# Fitting a helical minibinder to a nitroreductase surface

Exposed tryptophans, prolines and aliphatic side chains pose a particular chemical problem. They offer nonpolar surface to bury, but among them lie backbone amides and charged groups that cost energy to remove from water. The target here, a nitroreductase, presents such a site to an 82-residue helical minibinder.

Target sequence: MSGRSSGPPRVIVKATEPVARALAGRRWFPLWAVIHHRGRRSGTAYATPVALVPTVNPHEIVIGLPWGVQTNWAHNVIAAGGATLRWKGRDQPVVAPRIVEAAEAATLARPAFRPIVRRMPAAIVLERA

Starting binder: MSEEEERRMLRREARILVKFLVRVARKKGQEEIAEALIEIGKEGFSAANYAKILLHFMQLAQAGVSEEEFEETFEEFLEEEQ

The predicted pose of the binder on its target:
């Protein structure tokens, strides 16, 4: 009898929620965040780790989209008009999401990061609320 | 916060990020990416090294690691960091 493929480990995550909350709440994670989003059709809540691109304007949040313009969590964020970023140990609301070409994203990045940002398939830009 | 304290925090963050990405790479059989990330982790934090980490993050997605696999590995990683 073949077994069923295992589903997402949501049950495991819930069983270890205190550990996950402790790690996600550490103040010293300024370049790494967790974006909370919901599936457009399923309504399922997801938490996706994202690496932030350092930006010139501190009110702008830039995140590369490794799966390009088809990145699912980014479209969930667009559909919701925003998201909550678990960032630097706090829940940072972000609004006005827009998916942009790599070239535009690079103009927002600090100079040291522009070469890598230009090589990304796409990026999403948000504003701190 | 002092510059020294901030630099220490950023070094720690970079090491944790590298550990996570190495786990992702190894689960997907991407040993070259895993080795590159490990070498970056030994070099410590700098803007140049963070840019390299971002590149490898992107390369894992391009090598076929799905959004779901990434999220699942992150959940496992958080469990082990305790």
């Amino acid at each position: 009898m073949s077994g069923r493929s295992s589903g997402p480990p949501r049950v495991i995550v819930k069983a270890t929620e205190p550990v996950a909350r402790a790690l996600a709440g550490r103040r010293w994670f300024p370049l790494w965040a967790v974006i909370h989003h919901r599936g457009r059709r399923s309504g399922t809540a997801y938490a996706t780790p994202v690496a932030l691109v350092p930006t010139v304007n501190p009110h702008e949040i830039v995140i590369g989209l490794p799966w390009g313009v088809q990145t699912n969590w980014a479209h969930n964020v667009i559909a919701a008009g925003g998201a909550t970023l678990r960032w630097k140990g706090r829940d940072q609301p972000v609004v006005a999401p827009r998916i942009v070409e790599a070239a535009e994203a690079a103009t927002l990045a600090r100079p040291a990061f522009r070469p890598i940002v230009r090589r990304m398939p796409a990026a999403i830009v948000l504003e701190r609320a | 916060m002092s510059e020294e304290e901030e630099r220490r925090m950023l070094r720690r963050e970079a090491r944790i990020l590298v550990k996570f990405l190495v786990r992702v790479a190894r689960k997907k059989g991407q040993e070259e990416i895993a080795e590159a990330l490990i070498e970056i982790g030994k070099e410590g934090f700098s803007a140049a090294n963070y840019a390299k980490i971002l590149l490898h993050f992107m390369q894992l997605a391009q090598a076929g690691v799905s959004e779901e696999e990434f999220e699942e590995t992150f959940e496992e990683f958080l469990e082990e960091e305790q």

Nothing here is measured: the structures are computed, and every effect on binding is a model's judgment of the interface. Each design is made from, and compared with, the best so far, called the incumbent. All substitutions are in the binder.

## Design 1: p.Met58Leu

With p.Met58Leu in helix 3, predicted affinity rises. Methionine rests against target Pro66 and Met120; leucine keeps both and adds target Arg119 and Pro121, while binder Phe57 gains target Trp67. The branched, less flexible side chain probably fits this patch more snugly. Leu58 is carried forward.

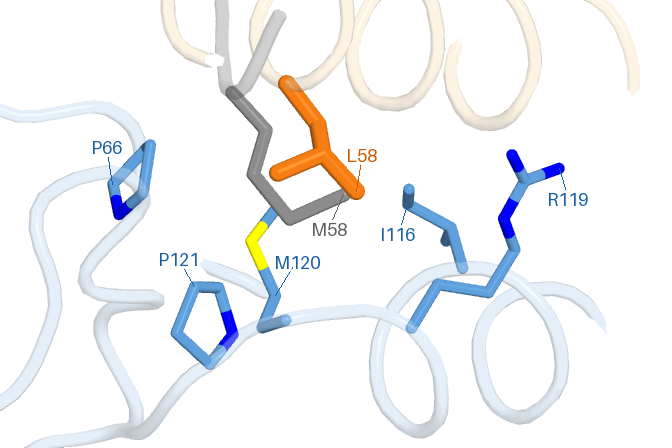
The p.Met58Leu site, with the old side chain gray, the new one orange, and target Pro66, Ile116, Arg119, Met120 and Pro121 blue. In every panel, a dashed line is a polar contact in that particular model; the text follows the consensus of the predictions, so the two can differ.

## Design 2: p.Phe57Met

The neighboring substitution p.Phe57Met leaves predicted binding essentially unchanged. The ring touches target Pro66 and Trp67, whereas methionine meets target Ala51 in a shifted pose. One nonpolar contact apparently compensates for another, and the incumbent stays.

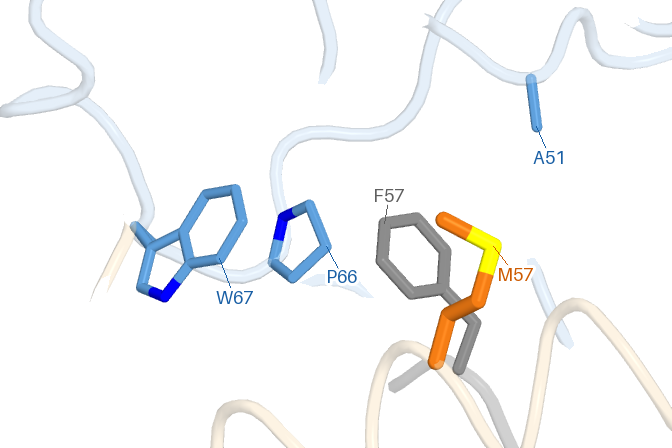
The p.Phe57Met site with target Ala51, Pro66 and Trp67.

## Design 3: p.Phe74Val

In helix 4, p.Phe74Val has a strongly negative predicted effect. Phenylalanine reaches target Ala24 and Pro49, but valine finds no lasting partner. The pose shifts, separating binder Phe20 from target Trp32 and binder Glu71 from target Thr48. Valine is probably too short to span the gap, and it also favors helices less. Phe74 remains.

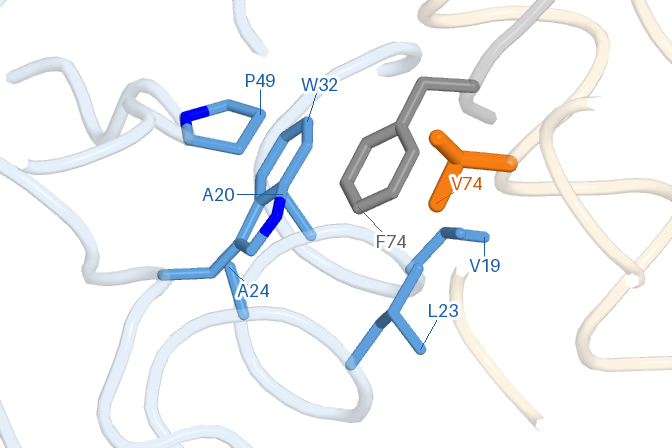
The p.Phe74Val site with target Val19, Ala20, Leu23, Ala24, Trp32 and Pro49.

## Design 4: p.Arg8Glu

Predicted binding is improved by p.Arg8Glu in helix 1, which joins the incumbent. Neither side chain holds a target contact, although binder Phe57 gains target Ala51. The charge reversal might suit an arginine-rich target, but the contacts do not establish a cause.

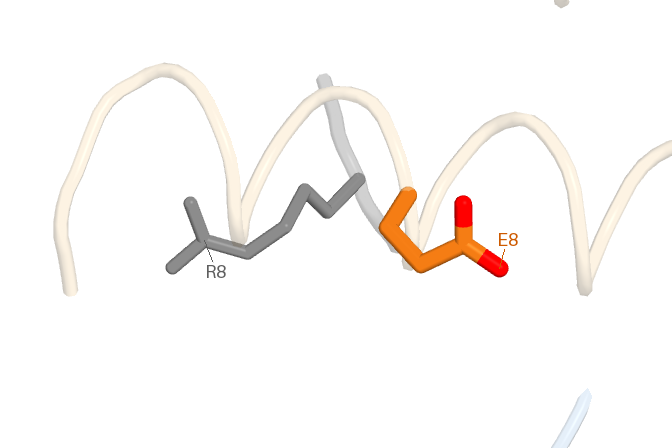
The p.Arg8Glu site, old binder overlaid on the new pose, with no target residue near enough to draw.

## Design 5: p.Leu10Met, p.Phe45Val, p.Ala61Met and p.Gln82Val

When p.Leu10Met (helix 1), p.Ala61Met (helix 3) and the loop substitutions p.Phe45Val and p.Gln82Val are combined, predicted affinity falls. Positions 10 and 45 lack stable target contacts before and after, and position 82 loses a glancing touch on target Pro18. Met61 meets target Pro66 and Trp67, as alanine does.

Elsewhere, binder Glu71 gains a salt bridge to target Arg4, but binder Tyr50 loses hydrogen bonds to the target backbone at Leu31 and Leu52, and binder Phe57 leaves target Trp67. No single substitution can be blamed, and none is kept.

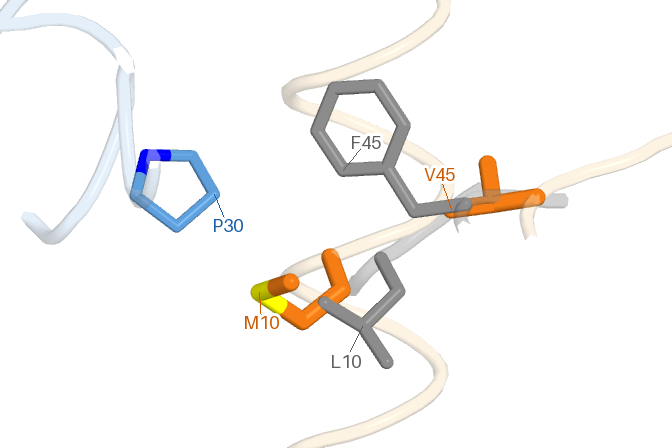
The p.Leu10Met and p.Phe45Val sites with target Pro30, old binder overlaid on the new pose.

## Design 6: p.Glu67Gln

The predicted effect of p.Glu67Gln in helix 4 is negative. Glutamate lies against target Trp67 and Asn72 and hydrogen-bonds to the target backbone at Asn72 and Trp73. Glutamine keeps only the tryptophan contact, and other losses include the hydrogen bond from binder Glu71 to target Thr48. In this pose, a carboxylate seems the better partner for backbone NH groups. The incumbent stands.

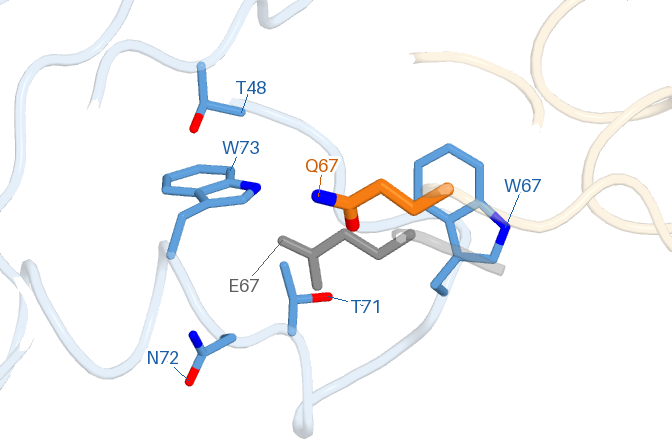
The p.Glu67Gln site with target Thr48, Trp67, Thr71, Asn72 and Trp73.

## Design 7: p.Phe74Asn

Predicted binding is reduced by p.Phe74Asn. Like phenylalanine, asparagine touches target Pro49, but the pose shifts. A small polar amide presumably covers the proline ring less well than an aromatic face does. Phe74 is retained.

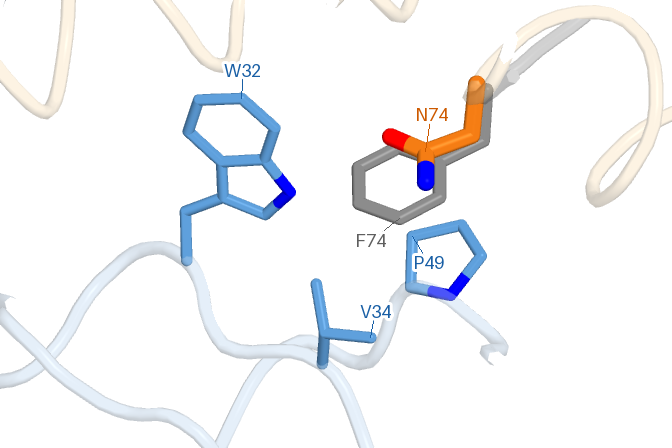
The p.Phe74Asn site with target Trp32, Val34 and Pro49, old binder overlaid on the new pose.

## Design 8: p.Ala61Lys

With p.Ala61Lys, predicted affinity falls sharply. Lysine retains alanine's contacts with target Pro66 and Trp67 and even hydrogen-bonds to that proline's backbone, yet the binder adopts a different pose. A long, charged side chain probably costs more at this nonpolar spot than the bond repays. The design is discarded.

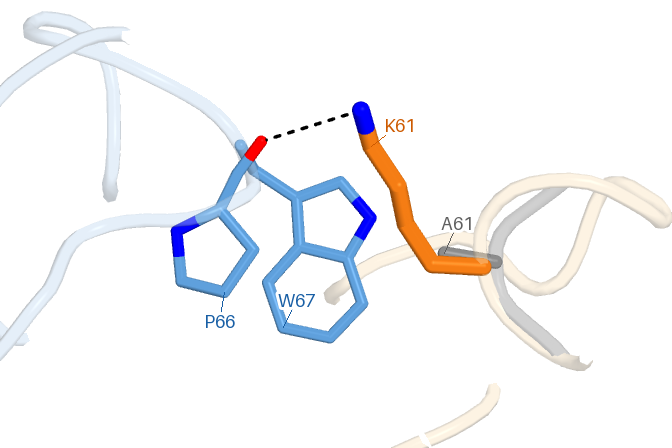
The p.Ala61Lys site with target Pro66 and Trp67, old binder overlaid on the new pose.

## Design 9: p.Met1Ala

At the amino terminus, p.Met1Ala has a neutral predicted effect. Neither residue engages the target consistently, so there is probably little to gain or lose. Met1 stays.

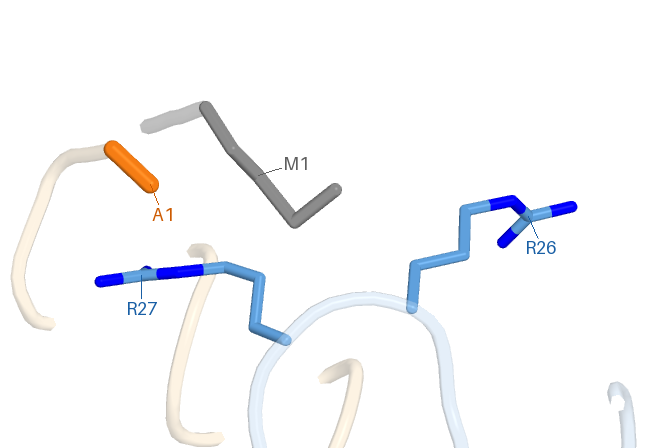
The p.Met1Ala site with target Arg26 and Arg27.

## Design 10: p.Glu13Gln, p.Leu17Phe, p.Ala61Pro and p.Phe74Trp

Together, p.Glu13Gln, p.Leu17Phe, p.Ala61Pro and p.Phe74Trp have a positive predicted effect. In helix 1, Glu13 only grazes target Pro30, whereas Gln13 lies against target Trp32 and forms a backbone hydrogen bond with it. Phe17 inherits leucine's contact with that tryptophan, and Trp74 reaches it while keeping target Pro49. Pro61 preserves alanine's contacts with target Pro66 and Trp67.

The pose shifts, with helix 3 giving up contacts on target Phe113 and gaining target Ile12, Val19 and Ala20. Aromatic packing around target Trp32 may explain the gain, but individual contributions cannot be separated. All four enter the incumbent.

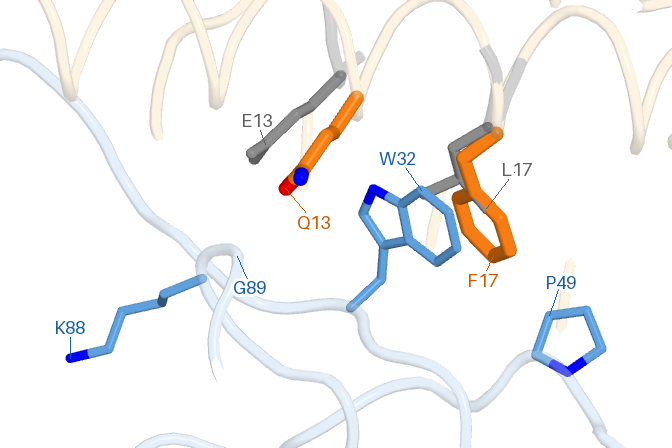
The p.Glu13Gln and p.Leu17Phe sites with target Trp32, Pro49, Lys88 and Gly89, old binder overlaid on the new pose.

## Design 11: p.Gln13Glu, p.His56Arg and p.Glu67Gln

Predicted affinity rises on combining p.Gln13Glu, p.His56Arg and p.Glu67Gln, and all three are kept. The restored Glu13 holds the backbone hydrogen bond to target Trp32 without the packing. In helix 3, Arg56 loses histidine's contact with target Ile12. Gln67 stays against target Trp67 and Thr71, while its backbone partners on the target change from Asn72 and Trp73 to Gln70 and Asn72.

As the pose moves, binder Leu10 gains target Trp87, and binder Phe17 gains target Leu31 and Ala51. Glutamine at 67, unfavorable alone in design 6, now finds hydrogen bonds. Its value may depend on the pose, or its companions may offset a cost.

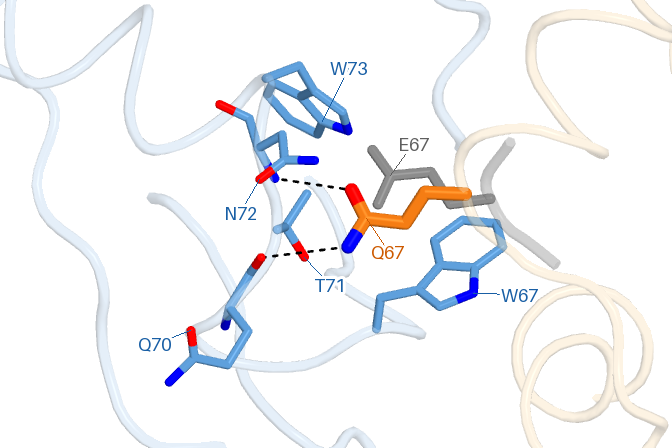
The p.Glu67Gln site with target Trp67, Gln70, Thr71, Asn72 and Trp73.

## Design 12: p.Glu13Tyr

With p.Glu13Tyr, predicted binding is reduced. Tyrosine keeps the backbone hydrogen bond to target Trp32 and adds contact with target Lys88. The pose shifts, and although binder Tyr50 regains its hydrogen bonds, binder Leu10 and Phe17 lose their newly acquired contacts. The bulky ring may unseat helix 1. Glu13 remains.

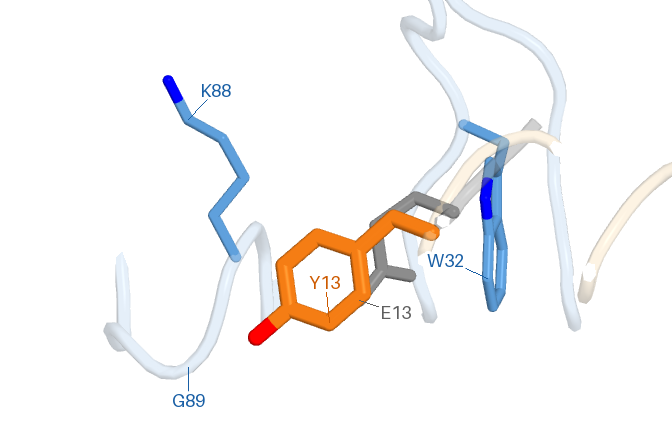
The p.Glu13Tyr site with target Trp32, Lys88 and Gly89.

## Design 13: p.Pro61Lys

The predicted effect of p.Pro61Lys is strongly negative. Both residues touch target Pro66 and Trp67, but the binder moves. Despite a new salt bridge from binder Glu3 to target Arg27, binder Glu13 loses its bond to target Trp32 and binder Leu10 leaves target Trp87. As in design 8, lysine seems to fit only by displacing the binder. Pro61 stays.

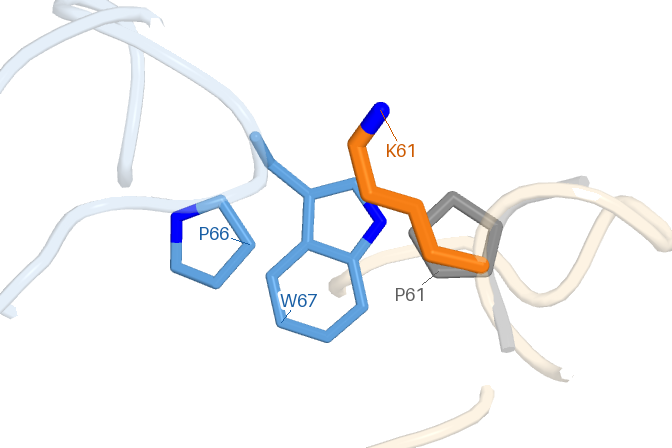
The p.Pro61Lys site with target Pro66 and Trp67, old binder overlaid on the new pose.

## Design 14: p.Arg11Phe and p.Tyr50Ile

Pairing p.Arg11Phe in helix 1 with p.Tyr50Ile in helix 3 improves predicted binding. Arginine has no persistent partner, whereas Phe11 rests on target Trp28. Ile50 keeps tyrosine's contact with target Phe113 but releases target Leu31, which binder Ala14 now touches. Covering an exposed tryptophan is a plausible benefit, though the credit belongs to the pair. Both are carried forward.

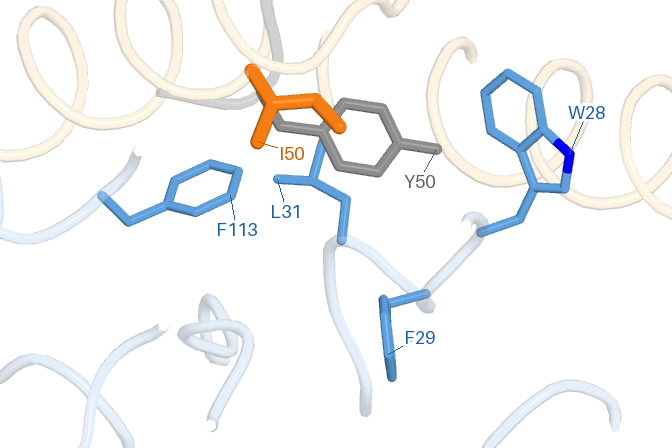
The p.Tyr50Ile site with target Trp28, Phe29, Leu31 and Phe113.

## Design 15: p.Phe70Tyr and p.Glu71Leu

Predicted affinity holds about level with p.Phe70Tyr and p.Glu71Leu in helix 4. Tyr70 preserves the ring's contacts with target Pro49 and Trp67 and adds a hydrogen bond to that proline's backbone. Leu71 merely brushes target Tyr46, Ala47 and Thr48, where glutamate sits against the threonine. Gain and loss may cancel, and the incumbent stands.

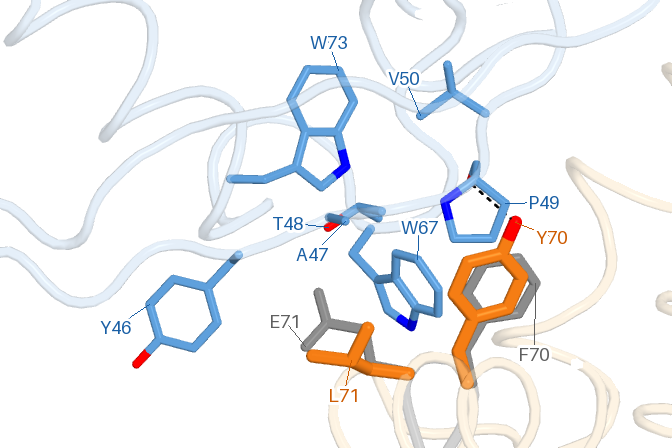
The p.Phe70Tyr and p.Glu71Leu sites with target Tyr46, Ala47, Thr48, Pro49, Val50, Trp67 and Trp73.

## Design 16: p.Phe57Tyr

After p.Phe57Tyr, predicted binding is effectively unchanged. Either ring contacts target Ala51 and Pro66, and binder Ile50 picks up target Phe29. The hydroxyl appears to be tolerated without contributing, so Phe57 is retained.

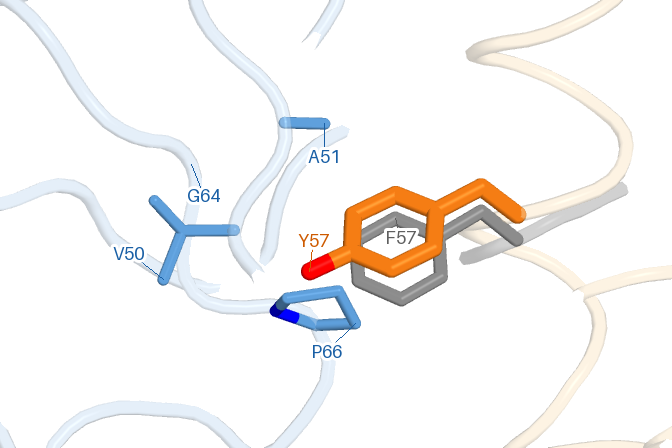
The p.Phe57Tyr site with target Val50, Ala51, Gly64 and Pro66.

## Design 17: p.Phe11Tyr

Predicted affinity falls steeply with p.Phe11Tyr. Tyrosine loses phenylalanine's hold on target Trp28 and finds no replacement. In the shifted pose, binder Ile50 gains target Leu31, but binder Met9 and Leu10 leave target Trp87, and binder Glu13 leaves target Lys88. The added hydroxyl may be hard to accommodate here, unlike at position 57. Phe11 stays.

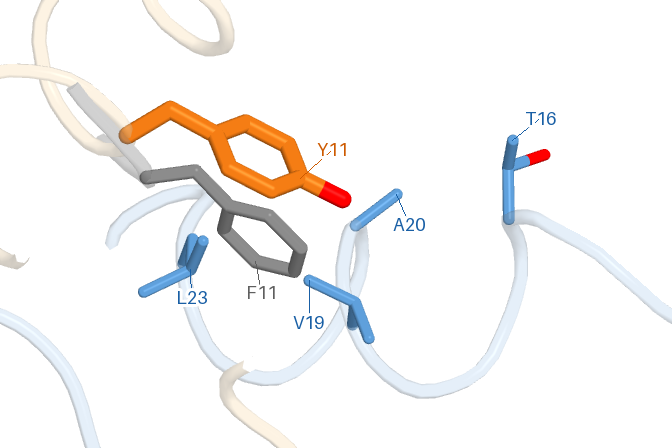
The p.Phe11Tyr site with target Thr16, Val19, Ala20 and Leu23, old binder overlaid on the new pose.

## The resulting binder

Design 14 is the best overall, with a confidently modelled interface and predicted binding greatly improved over the start. It carries p.Arg8Glu, p.Arg11Phe, p.Leu17Phe, p.Tyr50Ile, p.His56Arg, p.Met58Leu, p.Ala61Pro, p.Glu67Gln and p.Phe74Trp.

Final sequence: MSEEEEREMLFREARIFVKFLVRVARKKGQEEIAEALIEIGKEGFSAANIAKILLRFLQLPQAGVSQEEFEETWEEFLEEEQ

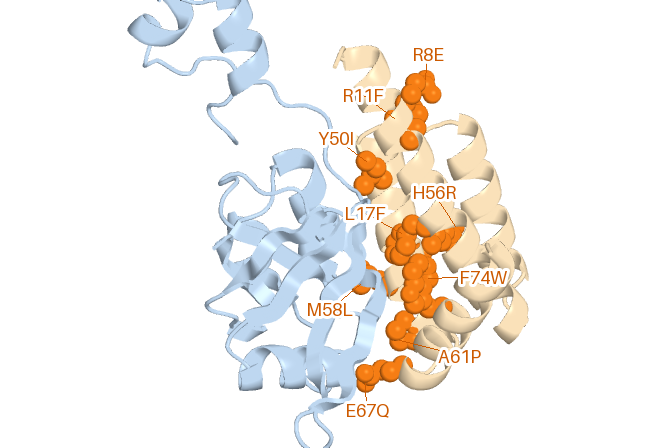
The whole final complex, with the target pale blue, the binder pale orange, and side chains that differ from the start as orange spheres.

## What this target wants from a binder

The predictions favor a broad nonpolar face spread over three helices. In helix 1, Leu10 and Phe11 cover target Trp28, and Phe17 meets target Leu31 and Trp32. In helix 3, Ile50 touches target Phe113, leucine is preferred to methionine at 58, and a compact alanine or proline at 61 suits target Pro66 and Trp67. Position 57 accepts phenylalanine, tyrosine or methionine. In helix 4, a large aromatic residue is favored at 74, beside target Trp32 and Pro49.

Hydrogen bonds involving backbone complete the modelled interface, joining binder Glu13 to target Trp32 and binder Val65 to target Trp67. Binder position 67 appears to need a polar side chain that reaches the backbone around target Asn72. Glutamate is also preferred to arginine at binder position 8, despite making no direct contact.

The predictions argue against lysine at binder position 61, valine or asparagine at 74, and tyrosine at 11 or 13. Each of these moves the binder on the target, so a new local contact is best weighed against what the rest of the interface loses.